User: The target is the low molecular weight protein-tyrosine-phosphatase PtpB from Staphylococcus.

Target sequence: MRIIFVCTGNTCRSPMAESIAKHLLPEHQIESRGLFAVSQQTISKHAQTILEKHHLELPTNAQPFTKDDLTADLILTMTQEHLGLLIQSFGSYPQMDTLSHFVQETGDIKDPYGLALDVYEETYQQLARKINKIVKDKLV

Starting minibinder, the first template: SPIEEIQKFMAAYGAAQSLPPEEQLRVARRALREMKGSRRERRRYYRLIREHFRHDPVAVEAVDLELAQ

Computed backbone of the complex, before any changes:
């Protein structure tokens, strides 16, 4: 499957989601995008530090979400607001969801941008737990 | 679309990052004014941009000045 994780800038949350999911789903095509991304912007230094701490490969540089990404098999946003923006911009599609709702949970992924490293670790743990549920519950 | 309008702002403001802060402010304010949409829609985009750039004092000032309009 081709799975795209979406956040605002593609420098904090969705890059960490990409790295976690690539590790857990090596047979799938895992990507990330930002609604407000500047193409080729490097990911946050704190995000890099957290991913290296957890022995994960660093993801690709930032890429903006465009209509060409609608061909993905699954599009998972970090927040309800991200999902609302996608629907308003492109229409509602069955492969669009929040990460949380997709794994039958609530709660948006916490935004660590501009905060301390320990907040990035909290966000990482939230992402890792939810993406593990994709592996366990959704690939059957 | 909201994403397309915001991405146009991002491209313009991103290209201005090598400029002095006063020039960055001018570019940001112009890009905000050029966004398409109703007054309500544009004010929503401004608040989304402000939240995204909440640690960038130039972007915050640009948004606050345009919201005061």

Model: All structures and binding effects here are computed predictions, with no experimental measurements behind them.

User: The first step changes the binder's P to T at position 2 and M to L at position 10. Is that an upgrade?

Model: No, a predicted downgrade. In the template's first helix, P2 rests against target Q88 and S89, and M10 against target F36. The variant cannot be placed reliably, so neither substitution can be singled out.

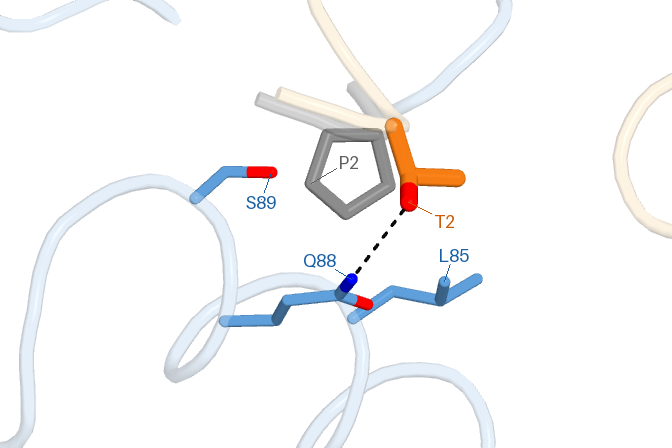
P to T at position 2, with the old side chain gray, the new one orange, and target L85, Q88 and S89 blue. The close-ups each come from a single predicted structure, whose polar contacts are dashed; the discussion ignores those that don't recur across predictions.

User: True or false: S to H at position 1 with R to A at position 44 weakens binding.

Model: True, predicted binding weakens. Template S1 touches target S89, while R44, in the third helix, hydrogen-bonds to target Q88. Alanine cannot make that bond, but the variant's placement is uncertain and either change could be responsible.

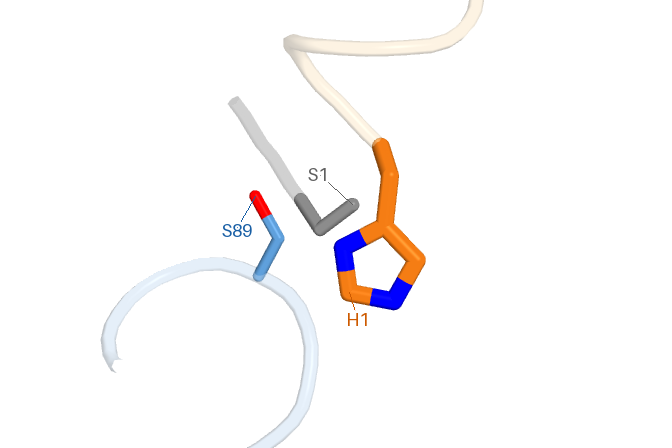
S to H at position 1, beside target S89.

User: Does I to T at position 3 with R to Y at position 44 improve binding?

Model: No, it makes predicted binding far worse. Template I3 nestles against target L35, L85, L86 and S89. Polar threonine probably suits these leucines poorly, though binder R44 is replaced too and no dependable pose emerges.

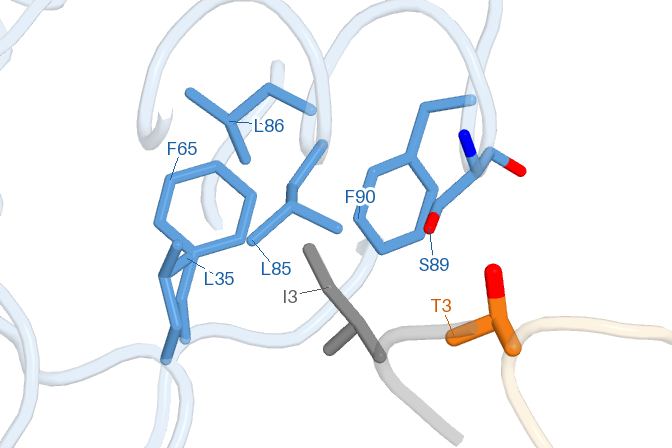
I to T at position 3, overlaid on the template's pose, with target L35, F65, L85, L86, S89 and F90.

User: Comment on whether P to V at position 2 with A to F at position 28 favours binding.

Model: It favours predicted binding, and this design becomes the template. Binder V2 only grazes target L85, Q88 and S89, whereas proline packed against the last two. Position 28, in the second helix, has no lasting target contact before or after. The contacts don't explain the gain.

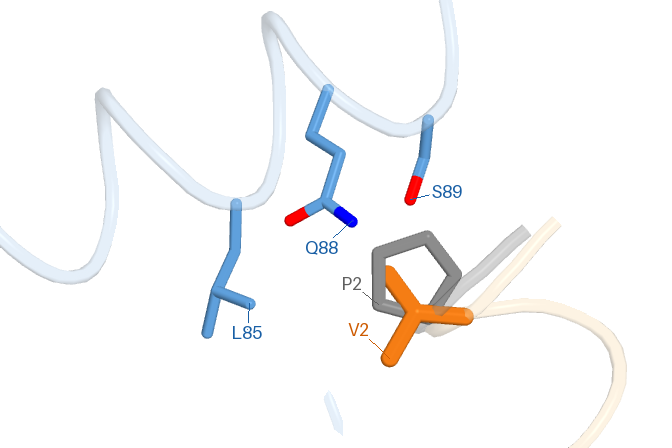
P to V at position 2, near target L85, Q88 and S89.

User: Does E to D at position 4 with R to W at position 44 cost us anything?

Model: Yes, much predicted binding is lost. Template E4 just brushes target F90, and R44 bonds to target Q88. Bulky tryptophan may fit poorly beside that polar partner, but there is no reliable pose to confirm it.

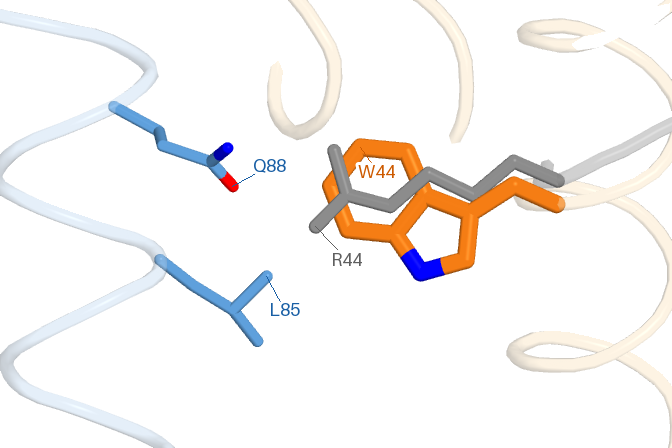
R to W at position 44, near target L85 and Q88.

User: Is R to P at position 44 with R to E at position 54 an upgrade?

Model: No, a large predicted downgrade, with no settled pose. Proline removes the side chain that bonds to target Q88 and may distort the third helix. Binder R54, in a loop, lightly touches target D111 and Y113, so glutamate there could be repelled by the aspartate.

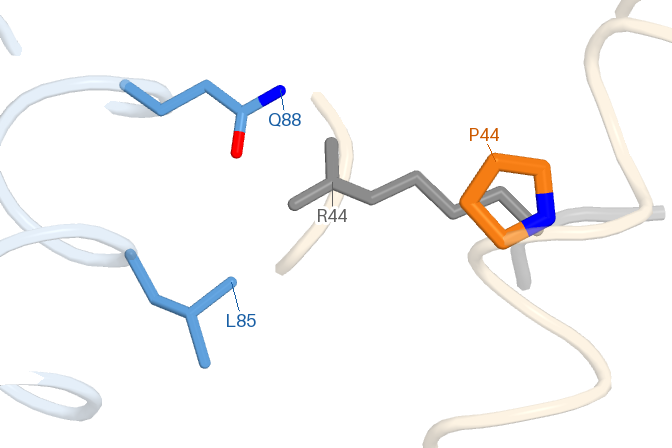
R to P at position 44, near target L85 and Q88.

User: True or false: V to L at position 2 with G to H at position 14 makes a weaker binder.

Model: True, it is predicted to be far weaker. Template V2 skims target L85, Q88 and S89, and G14, in the first helix, skims target V38. Histidine may crowd a spot where glycine fits, though the variant's placement is unresolved.

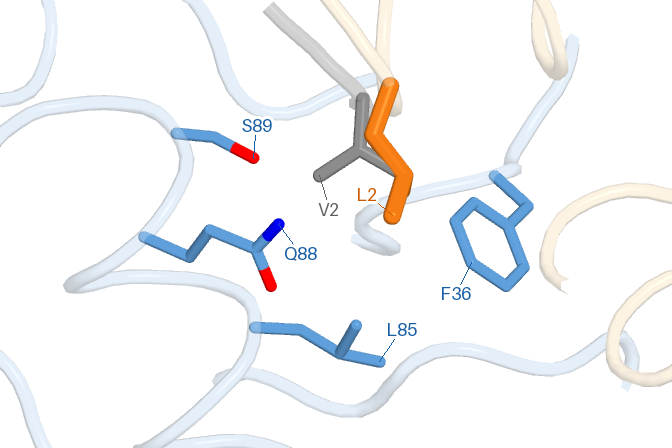
V to L at position 2, with target F36, L85, Q88 and S89.

User: Does the next step, S to Y at position 1 and V to Y at position 2, improve binding?

Model: No, modelled binding is much worse. The template's small S1 and V2 lie beside the target helix carrying S89. Two aromatic rings may be too bulky there, but no trustworthy pose shows where they go.

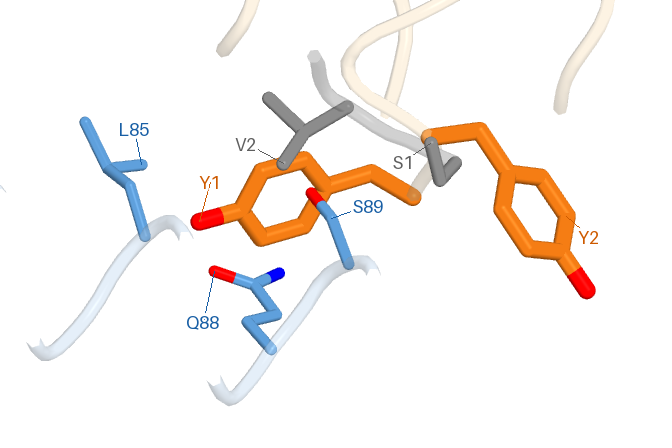
S to Y at position 1 and V to Y at position 2, overlaid on the template's pose, with target L85, Q88 and S89.

User: Comment on whether I to N at position 3 with M to W at position 10 favours or disfavours binding.

Model: It strongly disfavours predicted binding, leaving the pose uncertain. Template I3 meets a greasy patch of target L35, L85, L86 and F90, while M10 lies against target F36 and A37. Asparagine is plausibly too polar for the first site, and tryptophan may overfill the second.

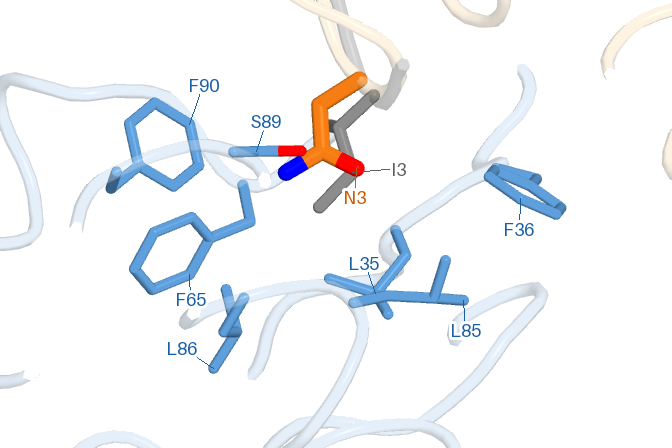
I to N at position 3, overlaid on the template's pose, with target residues including L35, L85, L86 and F90.

User: Do I to V at position 6 and Q to F at position 7 cost us anything?

Model: Yes, a great deal of predicted binding. In the template's first helix, I6 presses on target F36, and Q7 hydrogen-bonds to the backbone of target L35 and F65. Phenylalanine's side chain cannot form those bonds, and valine has less reach. Either could matter, and the variant has no clear pose.

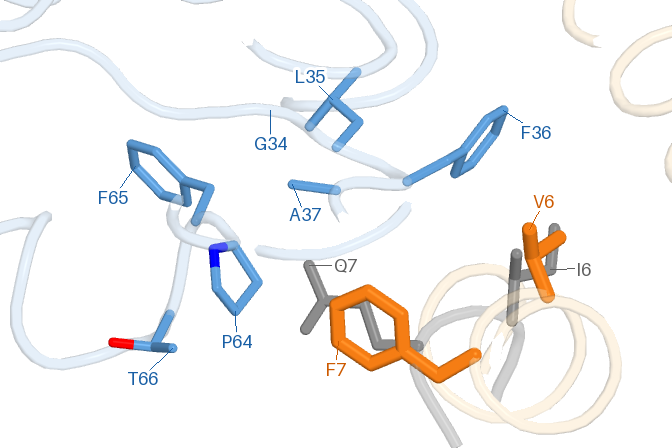
Q to F at position 7 and I to V at position 6, with target residues including L35, F36 and F65.

User: Is E to R at position 51 with A to V at position 62 an upgrade?

Model: Yes, a predicted upgrade, and both substitutions enter the template. Binder E51, in the third helix, has no stable target partner, whereas R51 forms a salt bridge with target E81. That charge pairing is the likely reason, although V62, off the interface in the binder's fourth helix, may contribute.

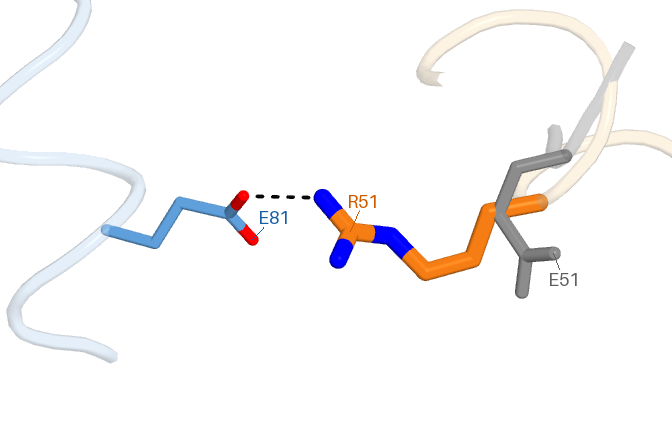
E to R at position 51, beside target E81.

User: True or false: L to K at position 25 with F to L at position 53 weakens binding.

Model: False, predicted binding strengthens, making this the new template. These positions, in the second and third helices, hold no steady contact with the target before or after. Binder H52 gains contact with target F36, so the effect may be an indirect adjustment of packing.

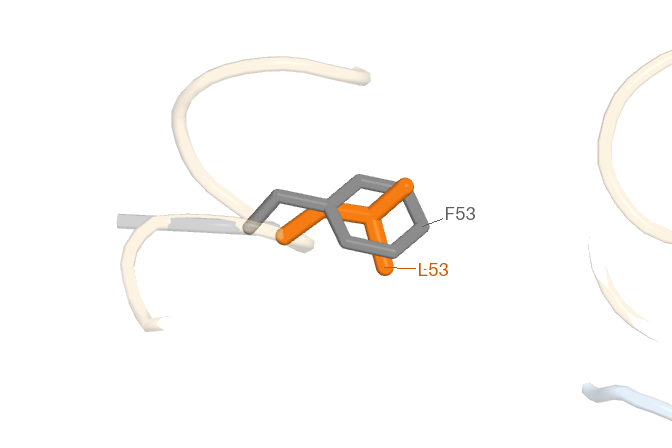
F to L at position 53, with no target residue close enough to draw.

User: Does S to A at position 1 with V to M at position 2 improve binding?

Model: No, it makes computed binding worse. Binder A1 still touches target S89, and M2 keeps target L85 but loses valine's contact with Q88. Binder Q7 also picks up target P64. Losing the Q88 contact may matter, as may losing serine's hydroxyl, which often caps a helix.

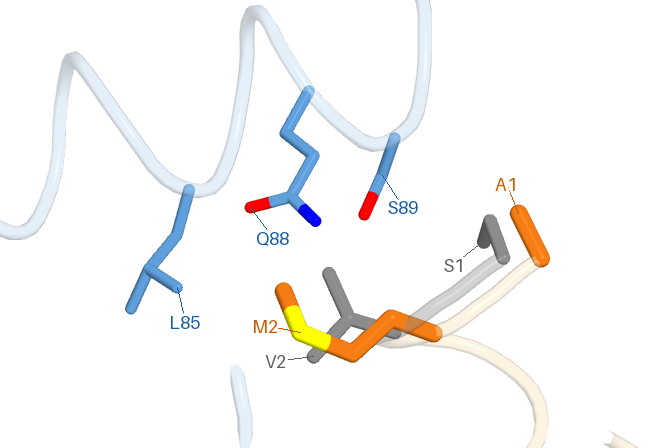
V to M at position 2 and S to A at position 1, with target L85, Q88 and S89.

User: Comment on whether S to H at position 1 with H to F at position 52 favours binding.

Model: It disfavours binding in the predictions. Binder H1 has only a glancing contact with target S89, where serine sat snugly. Binder F52 keeps histidine's contacts with target T8 and F36 and adds G9, so touching more residues at one position need not improve a design.

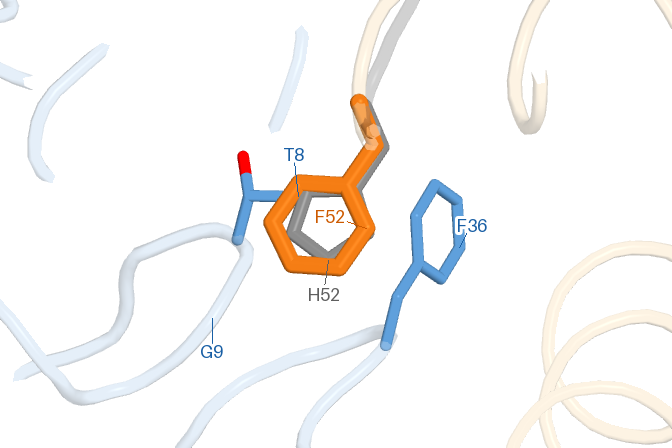
H to F at position 52, with target T8, G9 and F36.

User: Does V to R at position 2 with I to S at position 3 cost us anything?

Model: Yes, predicted binding falls sharply. Template V2 leans on target L85 and Q88, and I3 covers the neighbouring hydrophobic patch. No firm pose emerges, but small, polar serine probably covers that patch poorly, consistent with the threonine and asparagine steps.

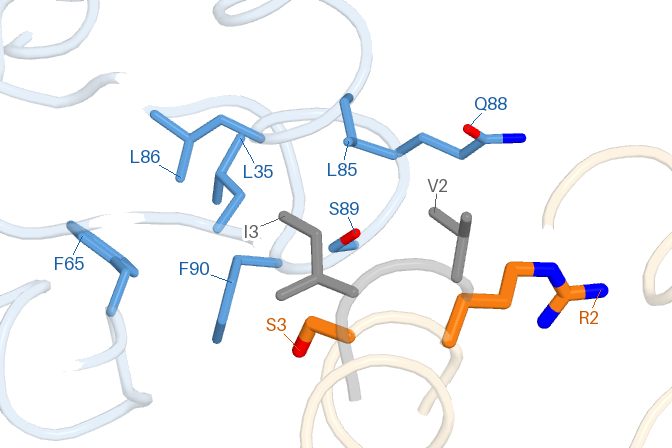
I to S at position 3 and V to R at position 2, with target residues including L35, L85, Q88 and F90.

User: Is V to F at position 2 with I to F at position 3 an upgrade?

Model: No, a steep predicted downgrade. Binder F2 keeps target L85 but loses Q88. Binder F3 keeps target L35, S89 and F90 and gains F65, but loses L85, L86 and the backbone hydrogen bond to S89. Binder S1 also leaves target S89. Shape appears to matter here as well as hydrophobicity.

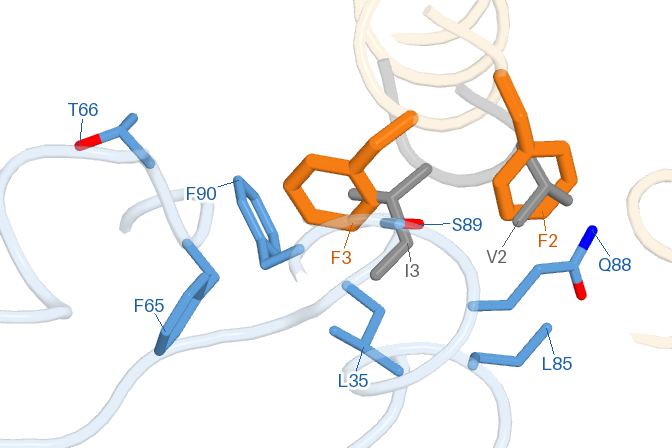
I to F at position 3 and V to F at position 2, with target residues including L35, F65, L85 and S89.

User: True or false: I to V at position 3 with R to Q at position 44 weakens binding.

Model: False; predicted binding barely shifts, and the template stays. Binder V3 loses target L86 but keeps isoleucine's other contacts, including the backbone bond. Binder Q44 merely brushes target Q88, and binder Q7 gains target P64. This suggests that a smaller branched side chain suffices and that arginine's hydrogen bond is dispensable.

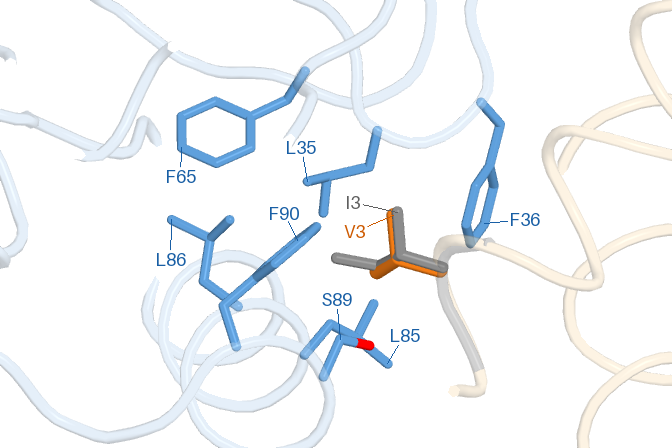
I to V at position 3, with target residues including L35, L85, L86, S89 and F90.

User: Does I to F at position 6 with R to S at position 51 improve binding?

Model: No, predicted binding is far worse. Binder S51 loses the salt bridge to target E81. Binder F6 still meets target F36, but binder L48 no longer does, perhaps displaced by the larger ring. Either loss could outweigh binder Q7's new contact with target P64.

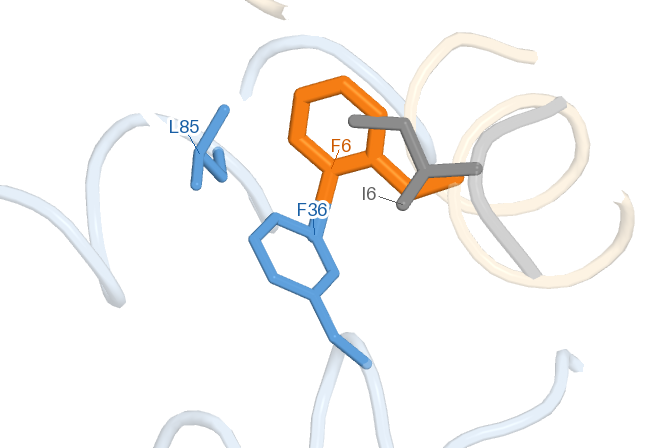
I to F at position 6, with target F36 and L85.

User: Which design is best overall?

Model: The last template, which is predicted to bind far better than the start. It carries P to V at position 2, L to K at position 25, A to F at position 28, E to R at position 51, F to L at position 53 and A to V at position 62.

Final sequence: SVIEEIQKFMAAYGAAQSLPPEEQKRVFRRALREMKGSRRERRRYYRLIRRHLRHDPVAVEVVDLELAQ

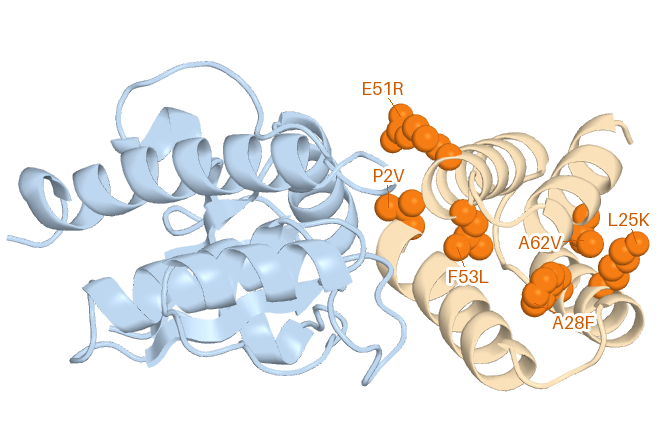
The final complex, with the target pale blue, the binder pale orange and side chains that differ from the start as orange spheres.

User: What does this target want from a binder?

Model: The predictions favour isoleucine or valine at binder position 3, against target L35, L85 and F90, with a backbone bond to S89. Compact S1 and V2 suit the binder's tip. Binder I6, M10, L48 and H52 gather around target F36, offering mostly nonpolar surface.

The favoured polar pairings are binder Q7 with the backbone of target L35 and F65, and binder R51 and R54 with target E81 and D111 respectively. Binder position 44 appears to accept arginine or glutamine beside target Q88.

The predictions argue against polar or aromatic side chains at binder position 3, bulky ones at 1 and 2, aromatics or proline at 44, and giving up those polar pairings. Because the substitutions come in pairs, each single-position preference remains an inference.